Mutating a nanobody against a HicA family toxin

The target is an addiction module toxin of the HicA family, from Chloroflexota.

Target sequence: MTRLPQIKGDRLVKALQKKDWYIDRSHGSHVIMRNDNKPGSKVVIPVHNKPIKPGILSNILKTTELTIEEIKGLL

Starting nanobody, numbered sequentially along the chain: QVKLEESGGGLVQAGGSLRLSCAASERSENIDRMAWFRQAPGAEREFVAVIRWASGRTYYADSVKGRFTISRDNAKVTVYLQMNNLKREDTAVYFCAVKVVRFSGGTTEINYYWGQGTQVTVSS

Backbone model:
Amino acid sequence: MTRLPQIKGDRLVKALQKKDWYIDRSHGSHVIMRNDNKPGSKVVIPVHNKPIKPGILSNILKTTELTIEEIKGLL
Amino acid sequence: QVKLEESGGGLVQAGGSLRLSCAASERSENIDRMAWFRQAPGAEREFVAVIRWASGRTYYADSVKGRFTISRDNAKVTVYLQMNNLKREDTAVYFCAVKVVRFSGGTTEINYYWGQGTQVTVSS
Repeated sequence: MTRLPQIKGDRLVKALQKKDWYIDRSHGSHVIMRNDNKPGSKVVIPVHNKPIKPGILSNILKTTELTIEEIKGLL
Repeated sequence: QVKLEESGGGLVQAGGSLRLSCAASERSENIDRMAWFRQAPGAEREFVAVIRWASGRTYYADSVKGRFTISRDNAKVTVYLQMNNLKREDTAVYFCAVKVVRFSGGTTEINYYWGQGTQVTVSS
């Protein structure tokens, strides 16, 4: 199934915070998150009024090692 | 803007316990973390404990590990510091701090706020 959910960045940030990702800083409309349990980790979340583009969401899922189902349960 | 209201300080004998509270005038969903700091007379303000709001993960200064416990109540938007086995060196003004993150129309605001402080005095 290739249906990626329509998730806005602010909701994704809050979901990731429940998995120990924390907000390091922001730059413009982008939020930089890190996780102390994943050394050297860094994920950049665009926070706009529009849902995150599918390609960007896919990369975030790969970096955070979370599935769509896990994210949906954290929303 | 954001108000932090600390309470629970006071005078206590060495070996005793106190529980500090700090209520924030902010929506729970906008809180990144809340923390306690302390400042003894003539010293620099030092970190005591922090709780990451969404996950509940905690971290403590080495000097208080095993004696102090930080916790939170999401509904009351309140952080607590349970201080056990108090020592004279724990005497300080204890400050509550909060990191607030708000999202608004493609803009992210990150702000830090401090409380007024509450005095803890450990005698003998």

All structures and binding effects described here are computed, not measured.

The first candidate pairs R52K in CDR2 with F103I in CDR3, and is predicted to be about as effective a binder as the starting design. The nanobody's Arg52 lies against target Tyr22 and forms a salt bridge with Asp36; lysine keeps that bridge and adds one to Asp20, but leaves the tyrosine. Binder Phe103 covers target Asp10, Val13, Lys14 and Val47, whereas isoleucine reaches only Val13. Binder Asp32 also loses its hydrogen bond to target Gln17. The new bridge may offset these losses, but the mutations cannot be judged separately here. The starting design remains the current lead.

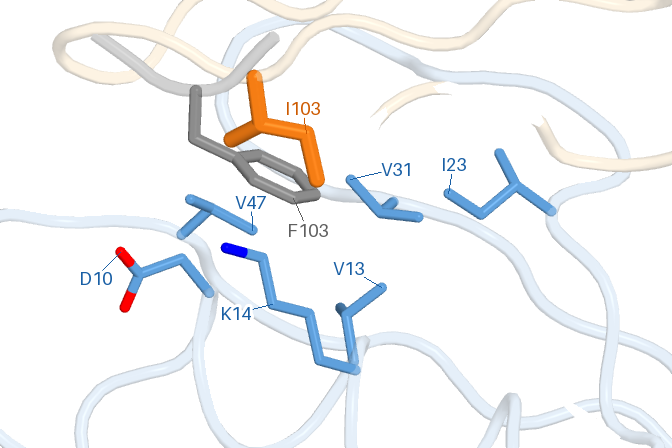
F103I, with the old side chain in gray, the new one in orange, and target residues including Asp10, Val13, Lys14 and Val47 in blue. The close-ups each come from a single predicted structure, whose polar contacts are dashed; only those that persist from model to model count as bonds in the text.

When you put V101A into CDR3, predicted affinity for the target rises sharply. Val101 rests on target Ile23, which alanine hardly reaches. However, binder Asp32 now settles against target Tyr22 and Ile23 and hydrogen-bonds to the Ile23 backbone, while binder Phe103 gives up its contact with target Lys14. The smaller side chain probably makes room for CDR1 to close in on this strand of the target. This candidate becomes the current lead.

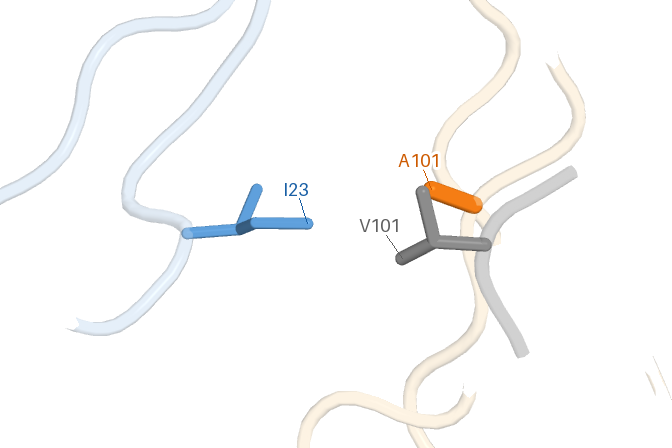
V101A beside target Ile23.

Once N30R is introduced into CDR1, the modelled interaction weakens greatly. In the current lead, Asn30 hydrogen-bonds to Gln17 on a target helix. The arginine variant has no reliable placement, so its contacts are unknown. A long, charged side chain may be a poor substitute for a short amide, especially near target Lys14. Asn30 stays.

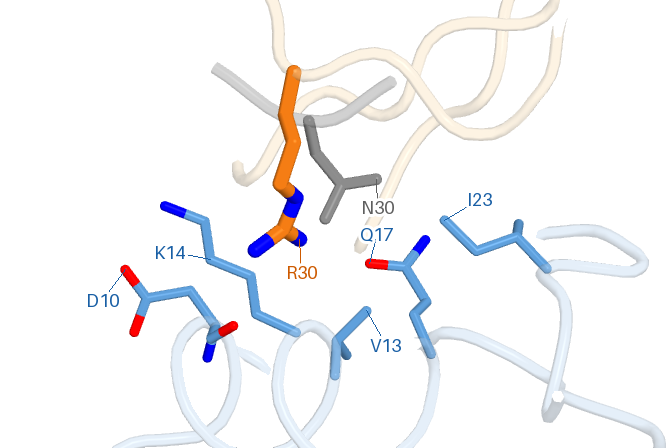
N30R laid onto the earlier design's pose, with target Asp10, Val13, Lys14, Gln17 and Ile23.

Under F103V, predicted binding is much worse. The phenyl ring spans target Asp10, Val13 and Val47, bridging a helix and a loop, and valine drops the Val13 contact. The effect spreads to binder Asp32, which loses its hydrogen bond to target Gln17 and its packing against Tyr22 and Ile23. Valine seems too short to fill this patch and keep the neighbouring loop seated, and the mutation is discarded.

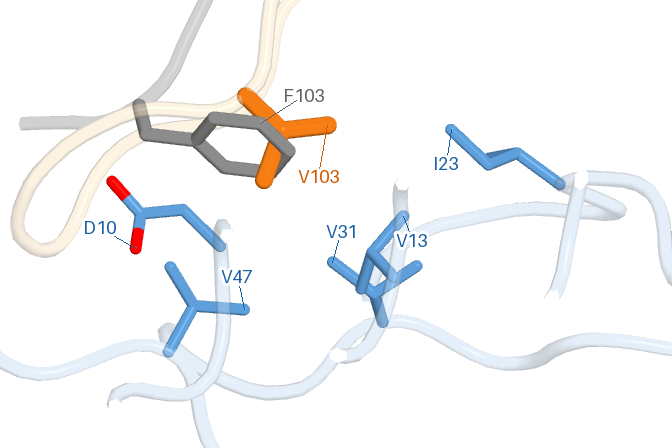
F103V with target Asp10, Val13, Ile23, Val31 and Val47.

With F103W, the computed affinity falls steeply. Tryptophan preserves the aromatic character facing target Asp10, Val13 and Val47, but no dependable bound arrangement emerges. Its larger ring system may not fit, which together with the valine result suggests a site with limits on size in both directions. Phe103 is retained.

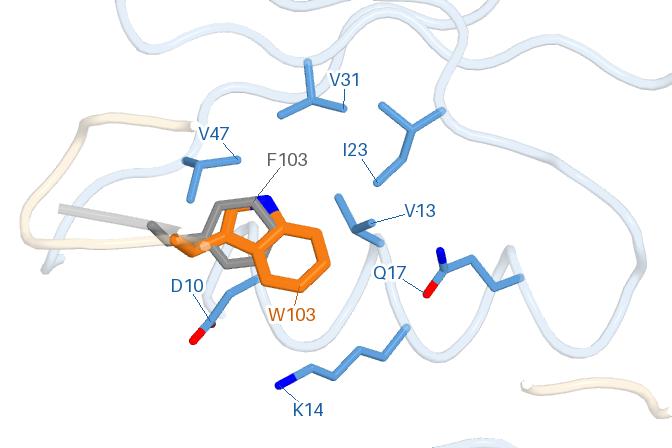
F103W among target residues including Asp10, Val13, Lys14 and Val47.

As a variant of the current lead, I110T is predicted to be a far weaker binder. Ile110, in CDR3, lies across target Ile23, Arg25 and Ser26, and with threonine the docking becomes uncertain. Both residues are beta-branched, so the likelier problem is the exchange of nonpolar surface for a hydroxyl, which is costly to bury without a partner. The current lead stands.

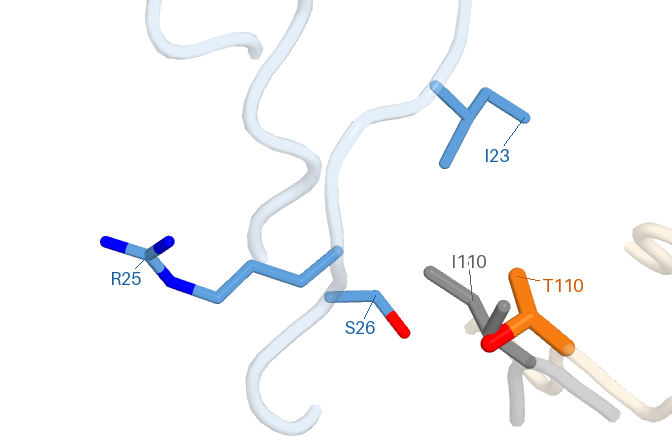
I110T next to target Ile23, Arg25 and Ser26.

When you put R52K into the binder on its own, expected affinity drops a long way. Arginine offers a flat guanidinium to target Tyr22 as well as a charge to Asp36, while the lysine variant cannot be placed with confidence. Losing that flat surface may be the cause. Lysine is tolerated in the first candidate, alongside F103I and with Val101 still present, so its cost appears to depend on context. Arg52 stays.

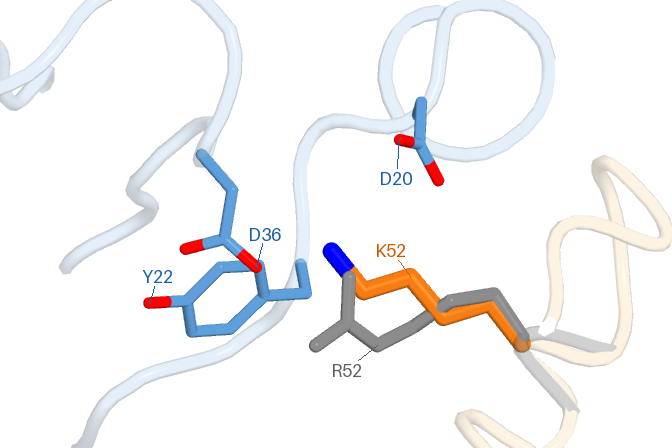
R52K superposed on the earlier design's pose, with target Asp20, Tyr22 and Asp36.

Once E29D and T108A are introduced together, the predicted interaction strengthens. In CDR1, Glu29 holds its negative charge close to target Asp10; the shorter aspartate avoids this, and its backbone hydrogen-bonds to target Lys14. In CDR3, alanine gives up the threonine's packing against target Ser26 and Val31, but its main chain still hydrogen-bonds to Ser26 and to the backbone of Gly28. Relief of charge repulsion is a plausible explanation, although neither mutation can be credited alone. Both are carried into the current lead.

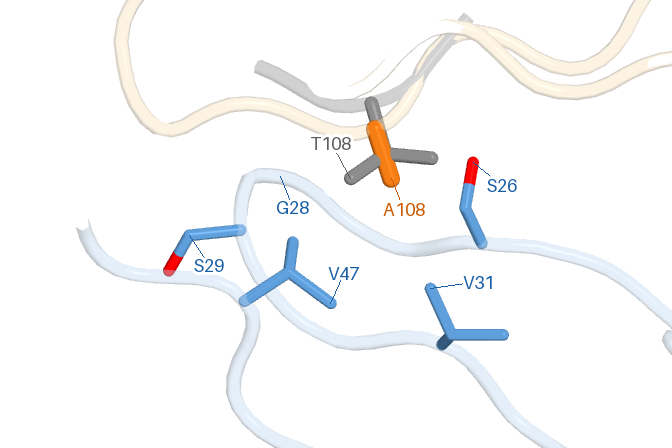
T108A with target Ser26, Gly28, Ser29, Val31 and Val47.

Under I110V, modelled binding is essentially unaffected. Valine sits against target Ile23 and Ser26 just as isoleucine now does. It has nearly the shape of threonine, which supports the idea that polarity matters more here than the loss of a carbon. With no clear gain, the current lead keeps Ile110.

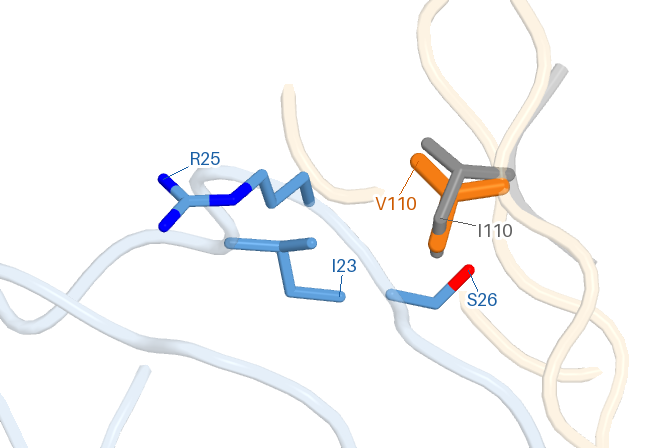
I110V beside target Ile23, Arg25 and Ser26.

With A108R, the predicted affinity falls heavily. Ala108 engages target Ser26 and Gly28 through its backbone, which requires a close approach. The arginine variant gives no trustworthy complex to inspect, but so bulky a side chain could well hold the loop too far away for those hydrogen bonds. Alanine stays.

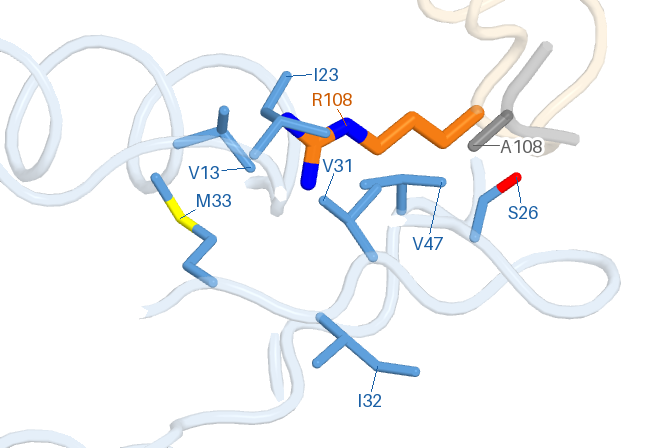
A108R laid onto the earlier design's pose, with target residues including Ile23, Ser26, Val31 and Val47.

As a variant of the current lead, R52F is computed to bind about equally well. Phenylalanine keeps the packing against target Tyr22 but cannot form the Asp36 salt bridge. Elsewhere, target Lys14 gains a salt bridge from binder Asp29 and contact with Phe103. Against that, binder Asn30 and Ala108 lose their hydrogen bonds to target Gln17 and Ser26 respectively, and binder Asp32 leaves Tyr22. A flat side chain may matter more than charge at position 52 in this background, or the other changes may compensate. The mutation is not adopted.

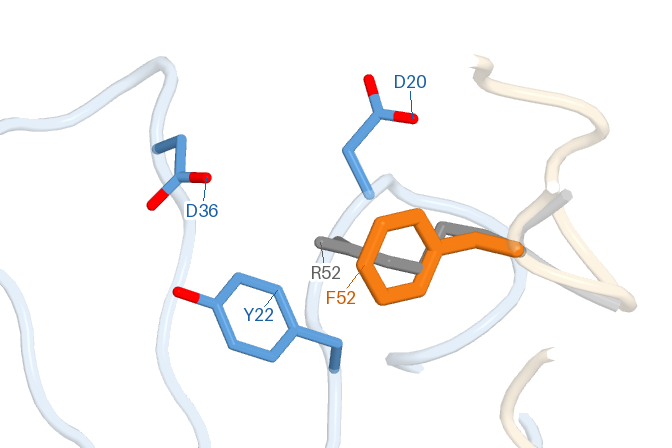
R52F with target Asp20, Tyr22 and Asp36.

When you put D29G into the binder, predicted affinity holds. The hydrogen bond from the Asp29 backbone to target Lys14 disappears and glycine makes no lasting contact, while binder Ile110 picks up target Arg25. That hydrogen bond therefore looks dispensable, consistent with the idea that position 29 mainly needs to keep negative charge away from target Asp10. The current lead retains Asp29.

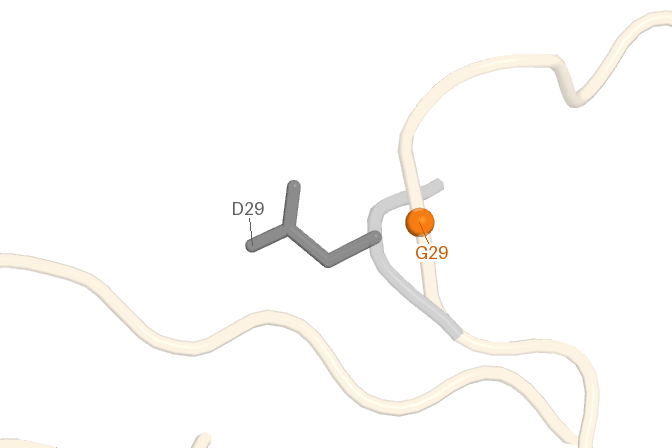
D29G, with no target residue near enough to be drawn.

Once I110N is introduced, the computed interaction weakens markedly. Where isoleucine packs against target Ile23 and Ser26, asparagine only grazes them and Arg25. Binder Asn30 loses its hydrogen bond to target Gln17, and binder Asp32 and Lys99 no longer pack against target Tyr22 and Ile23 respectively. A new salt bridge from binder Asp29 to target Lys14 does not make up the difference. As with threonine, a polar group appears ill suited to this surface, and Ile110 stays.

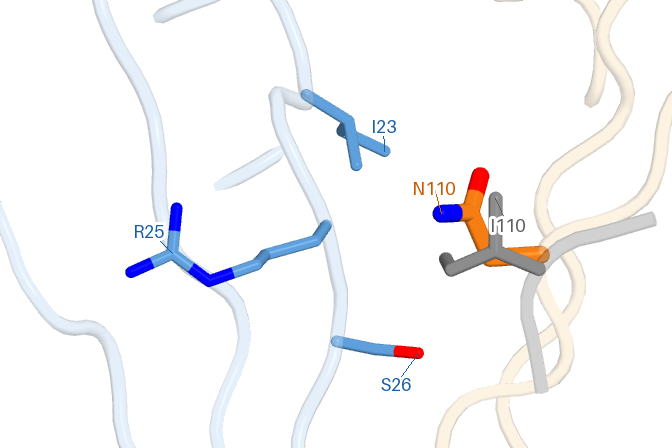
I110N next to target Ile23, Arg25 and Ser26.

Under Y112T, in CDR3, binding is predicted to be better. Neither tyrosine nor threonine touches the target consistently, and the only contact changes are losses: binder Arg57 gives up its salt bridge to target Asp20, and binder Lys99 its packing against target Ile23 and its hydrogen bond to that residue's backbone. The contacts do not explain the gain, though an indirect effect on the shape of CDR3 is possible. This candidate becomes the current lead.

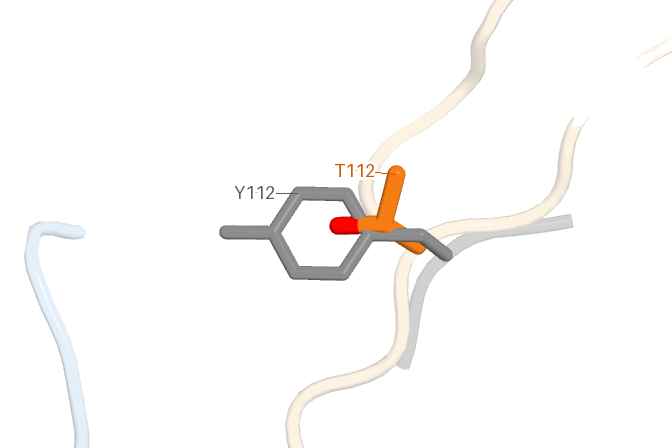
Y112T, with no target residue within drawing distance.

With S55A, in CDR2, the expected affinity stays about where it was. Serine both touches and hydrogen-bonds to target Asp20, and alanine keeps only the packing. Meanwhile binder Arg57 regains its salt bridge to Asp20, so one polar partner may simply stand in for another at this carboxylate. The current lead is unchanged.

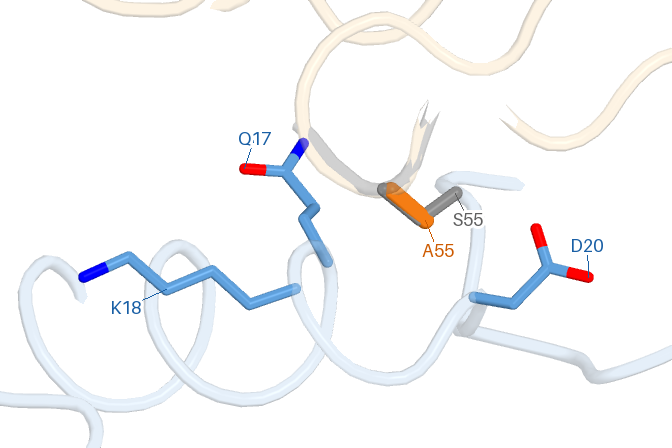
S55A with target Gln17, Lys18 and Asp20.

As a variant of the current lead, R33D is a much weaker binder in the prediction. Arg33, in CDR1, hydrogen-bonds to the backbone of target Ile23. Aspartate instead forms a salt bridge with target Arg34, and the nanobody shifts on the target. Binder Asn30 loses its hydrogen bond to target Gln17, binder Arg52 a salt bridge to target Asp20, and binder Lys99 a hydrogen bond to the backbone of target Asp24. Reversing the charge seems to trade a distributed network for a local ion pair. Arg33 is kept.

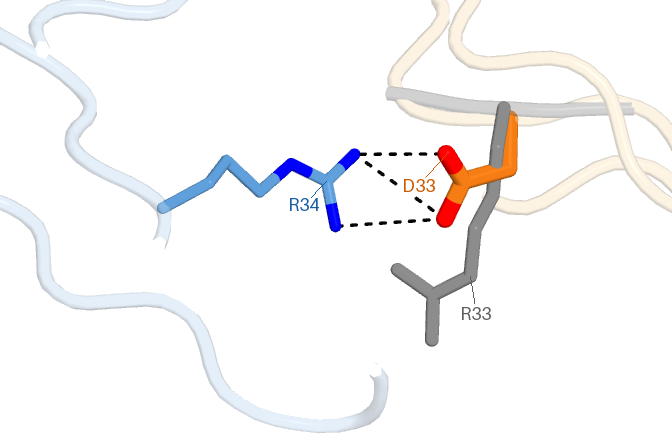
R33D with target Arg34, the old binder laid onto the new pose.

When you put S28A and I110V into the binder together, modelled affinity holds. Position 28, in CDR1, has no persistent target contact as either serine or alanine, and Val110 preserves the packing against target Ile23 and Ser26. The hydrogen bond from binder Asn30 to target Gln17 is lost at no evident net cost. Neither mutation is carried forward.

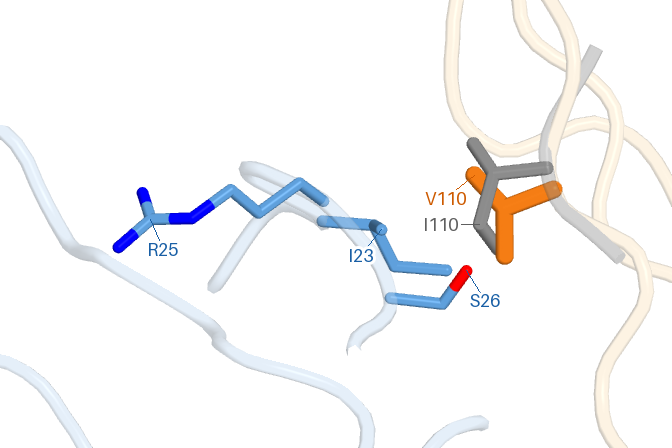
I110V, from the pair with S28A, beside target Ile23, Arg25 and Ser26.

Once I110V is introduced alone into the current lead, which now carries Thr112, the predicted interaction persists much as before. Valine again covers target Ile23 and Ser26, and this time binder Asn30 keeps its hydrogen bond. The two aliphatic residues look interchangeable here, and isoleucine stays.

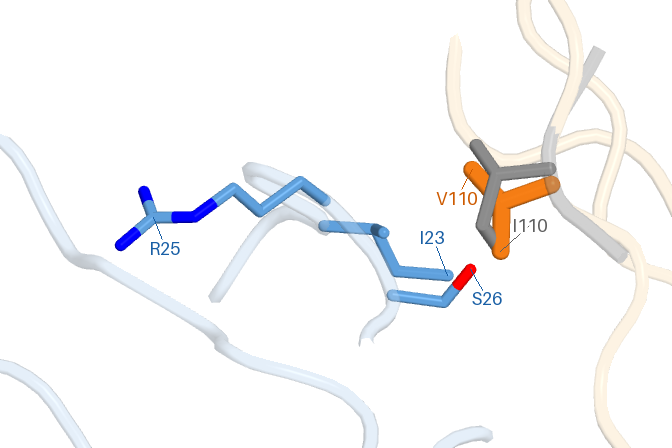
I110V as a single mutation, with target Ile23, Arg25 and Ser26.

Under G106R, computed binding is about the same. Gly106, in CDR3, only brushes the target's loop residues Ser29, Val47, His48 and Asn49, and arginine makes similarly faint contact with Ser29 and Val47. The added side chain presumably finds room at the edge of the interface without finding a partner. It is not adopted.

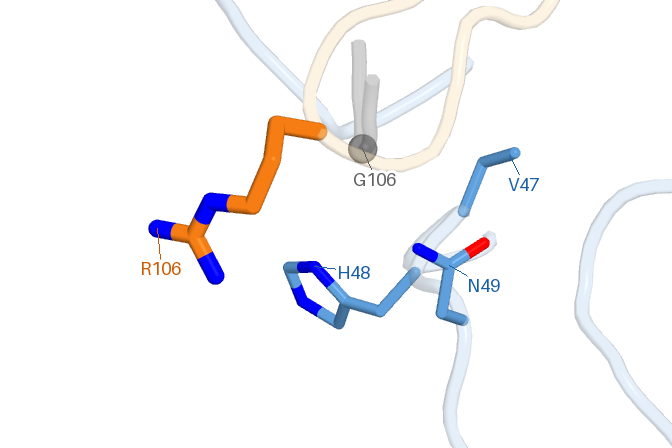
G106R near target Val47, His48 and Asn49.

The best design overall carries E29D, V101A, T108A and Y112T. It is predicted to bind far better than the starting nanobody, and its interface is modelled with confidence.

Final sequence: QVKLEESGGGLVQAGGSLRLSCAASERSDNIDRMAWFRQAPGAEREFVAVIRWASGRTYYADSVKGRFTISRDNAKVTVYLQMNNLKREDTAVYFCAVKVARFSGGTAEINTYWGQGTQVTVSS

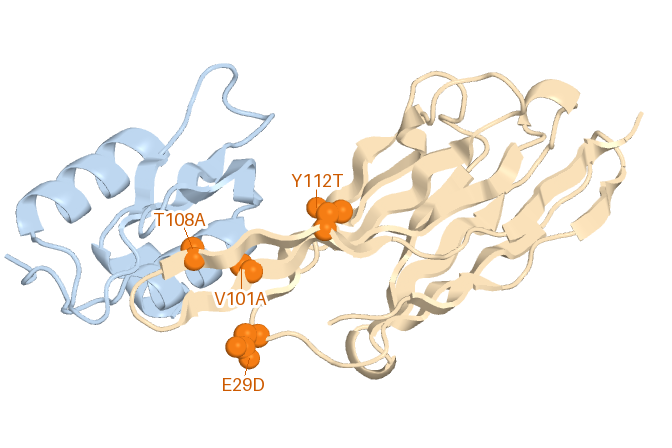
The whole final complex, with the target in pale blue, the binder in pale orange and the side chains that differ from the start as orange spheres.

The predictions favor a binder that lies close along the target strand from Tyr22 to Ser26 and satisfies its backbone. Binder Asp32 and Arg33 hydrogen-bond to the main chain of target Ile23, binder Lys99 to that of Asp24, and the backbone of binder Ala108 to target Ser26 and Gly28. Small side chains suit this approach: alanine does much better than valine at binder position 101 and is sufficient at 108. Nonpolar packing is best supplied by phenylalanine at 103, against target Asp10, Val13 and Val47, and by isoleucine or valine at 110, against target Ile23 and Ser26.

Around this core, binder Asn30 and Asp32 hydrogen-bond to target Gln17, and binder Ala54 rests on Gln17 and Lys18. Target Asp20 is surrounded by binder Arg52, Ser55, Arg57 and Tyr59, where the serine hydroxyl appears expendable. Binder position 52 favors a flat side chain against target Tyr22, either phenylalanine or arginine, which also reaches Asp36. Threonine is preferred to tyrosine at 112 for reasons the contacts do not reveal, and positions 28 and 106 tolerate the changes tried.

The predictions argue against polar residues at binder position 110, valine or tryptophan at 103, arginine at 30 or 108, aspartate at 33, and lysine as a lone change at 52. More tentatively, they favor a short side chain at 29 that keeps negative charge clear of target Asp10.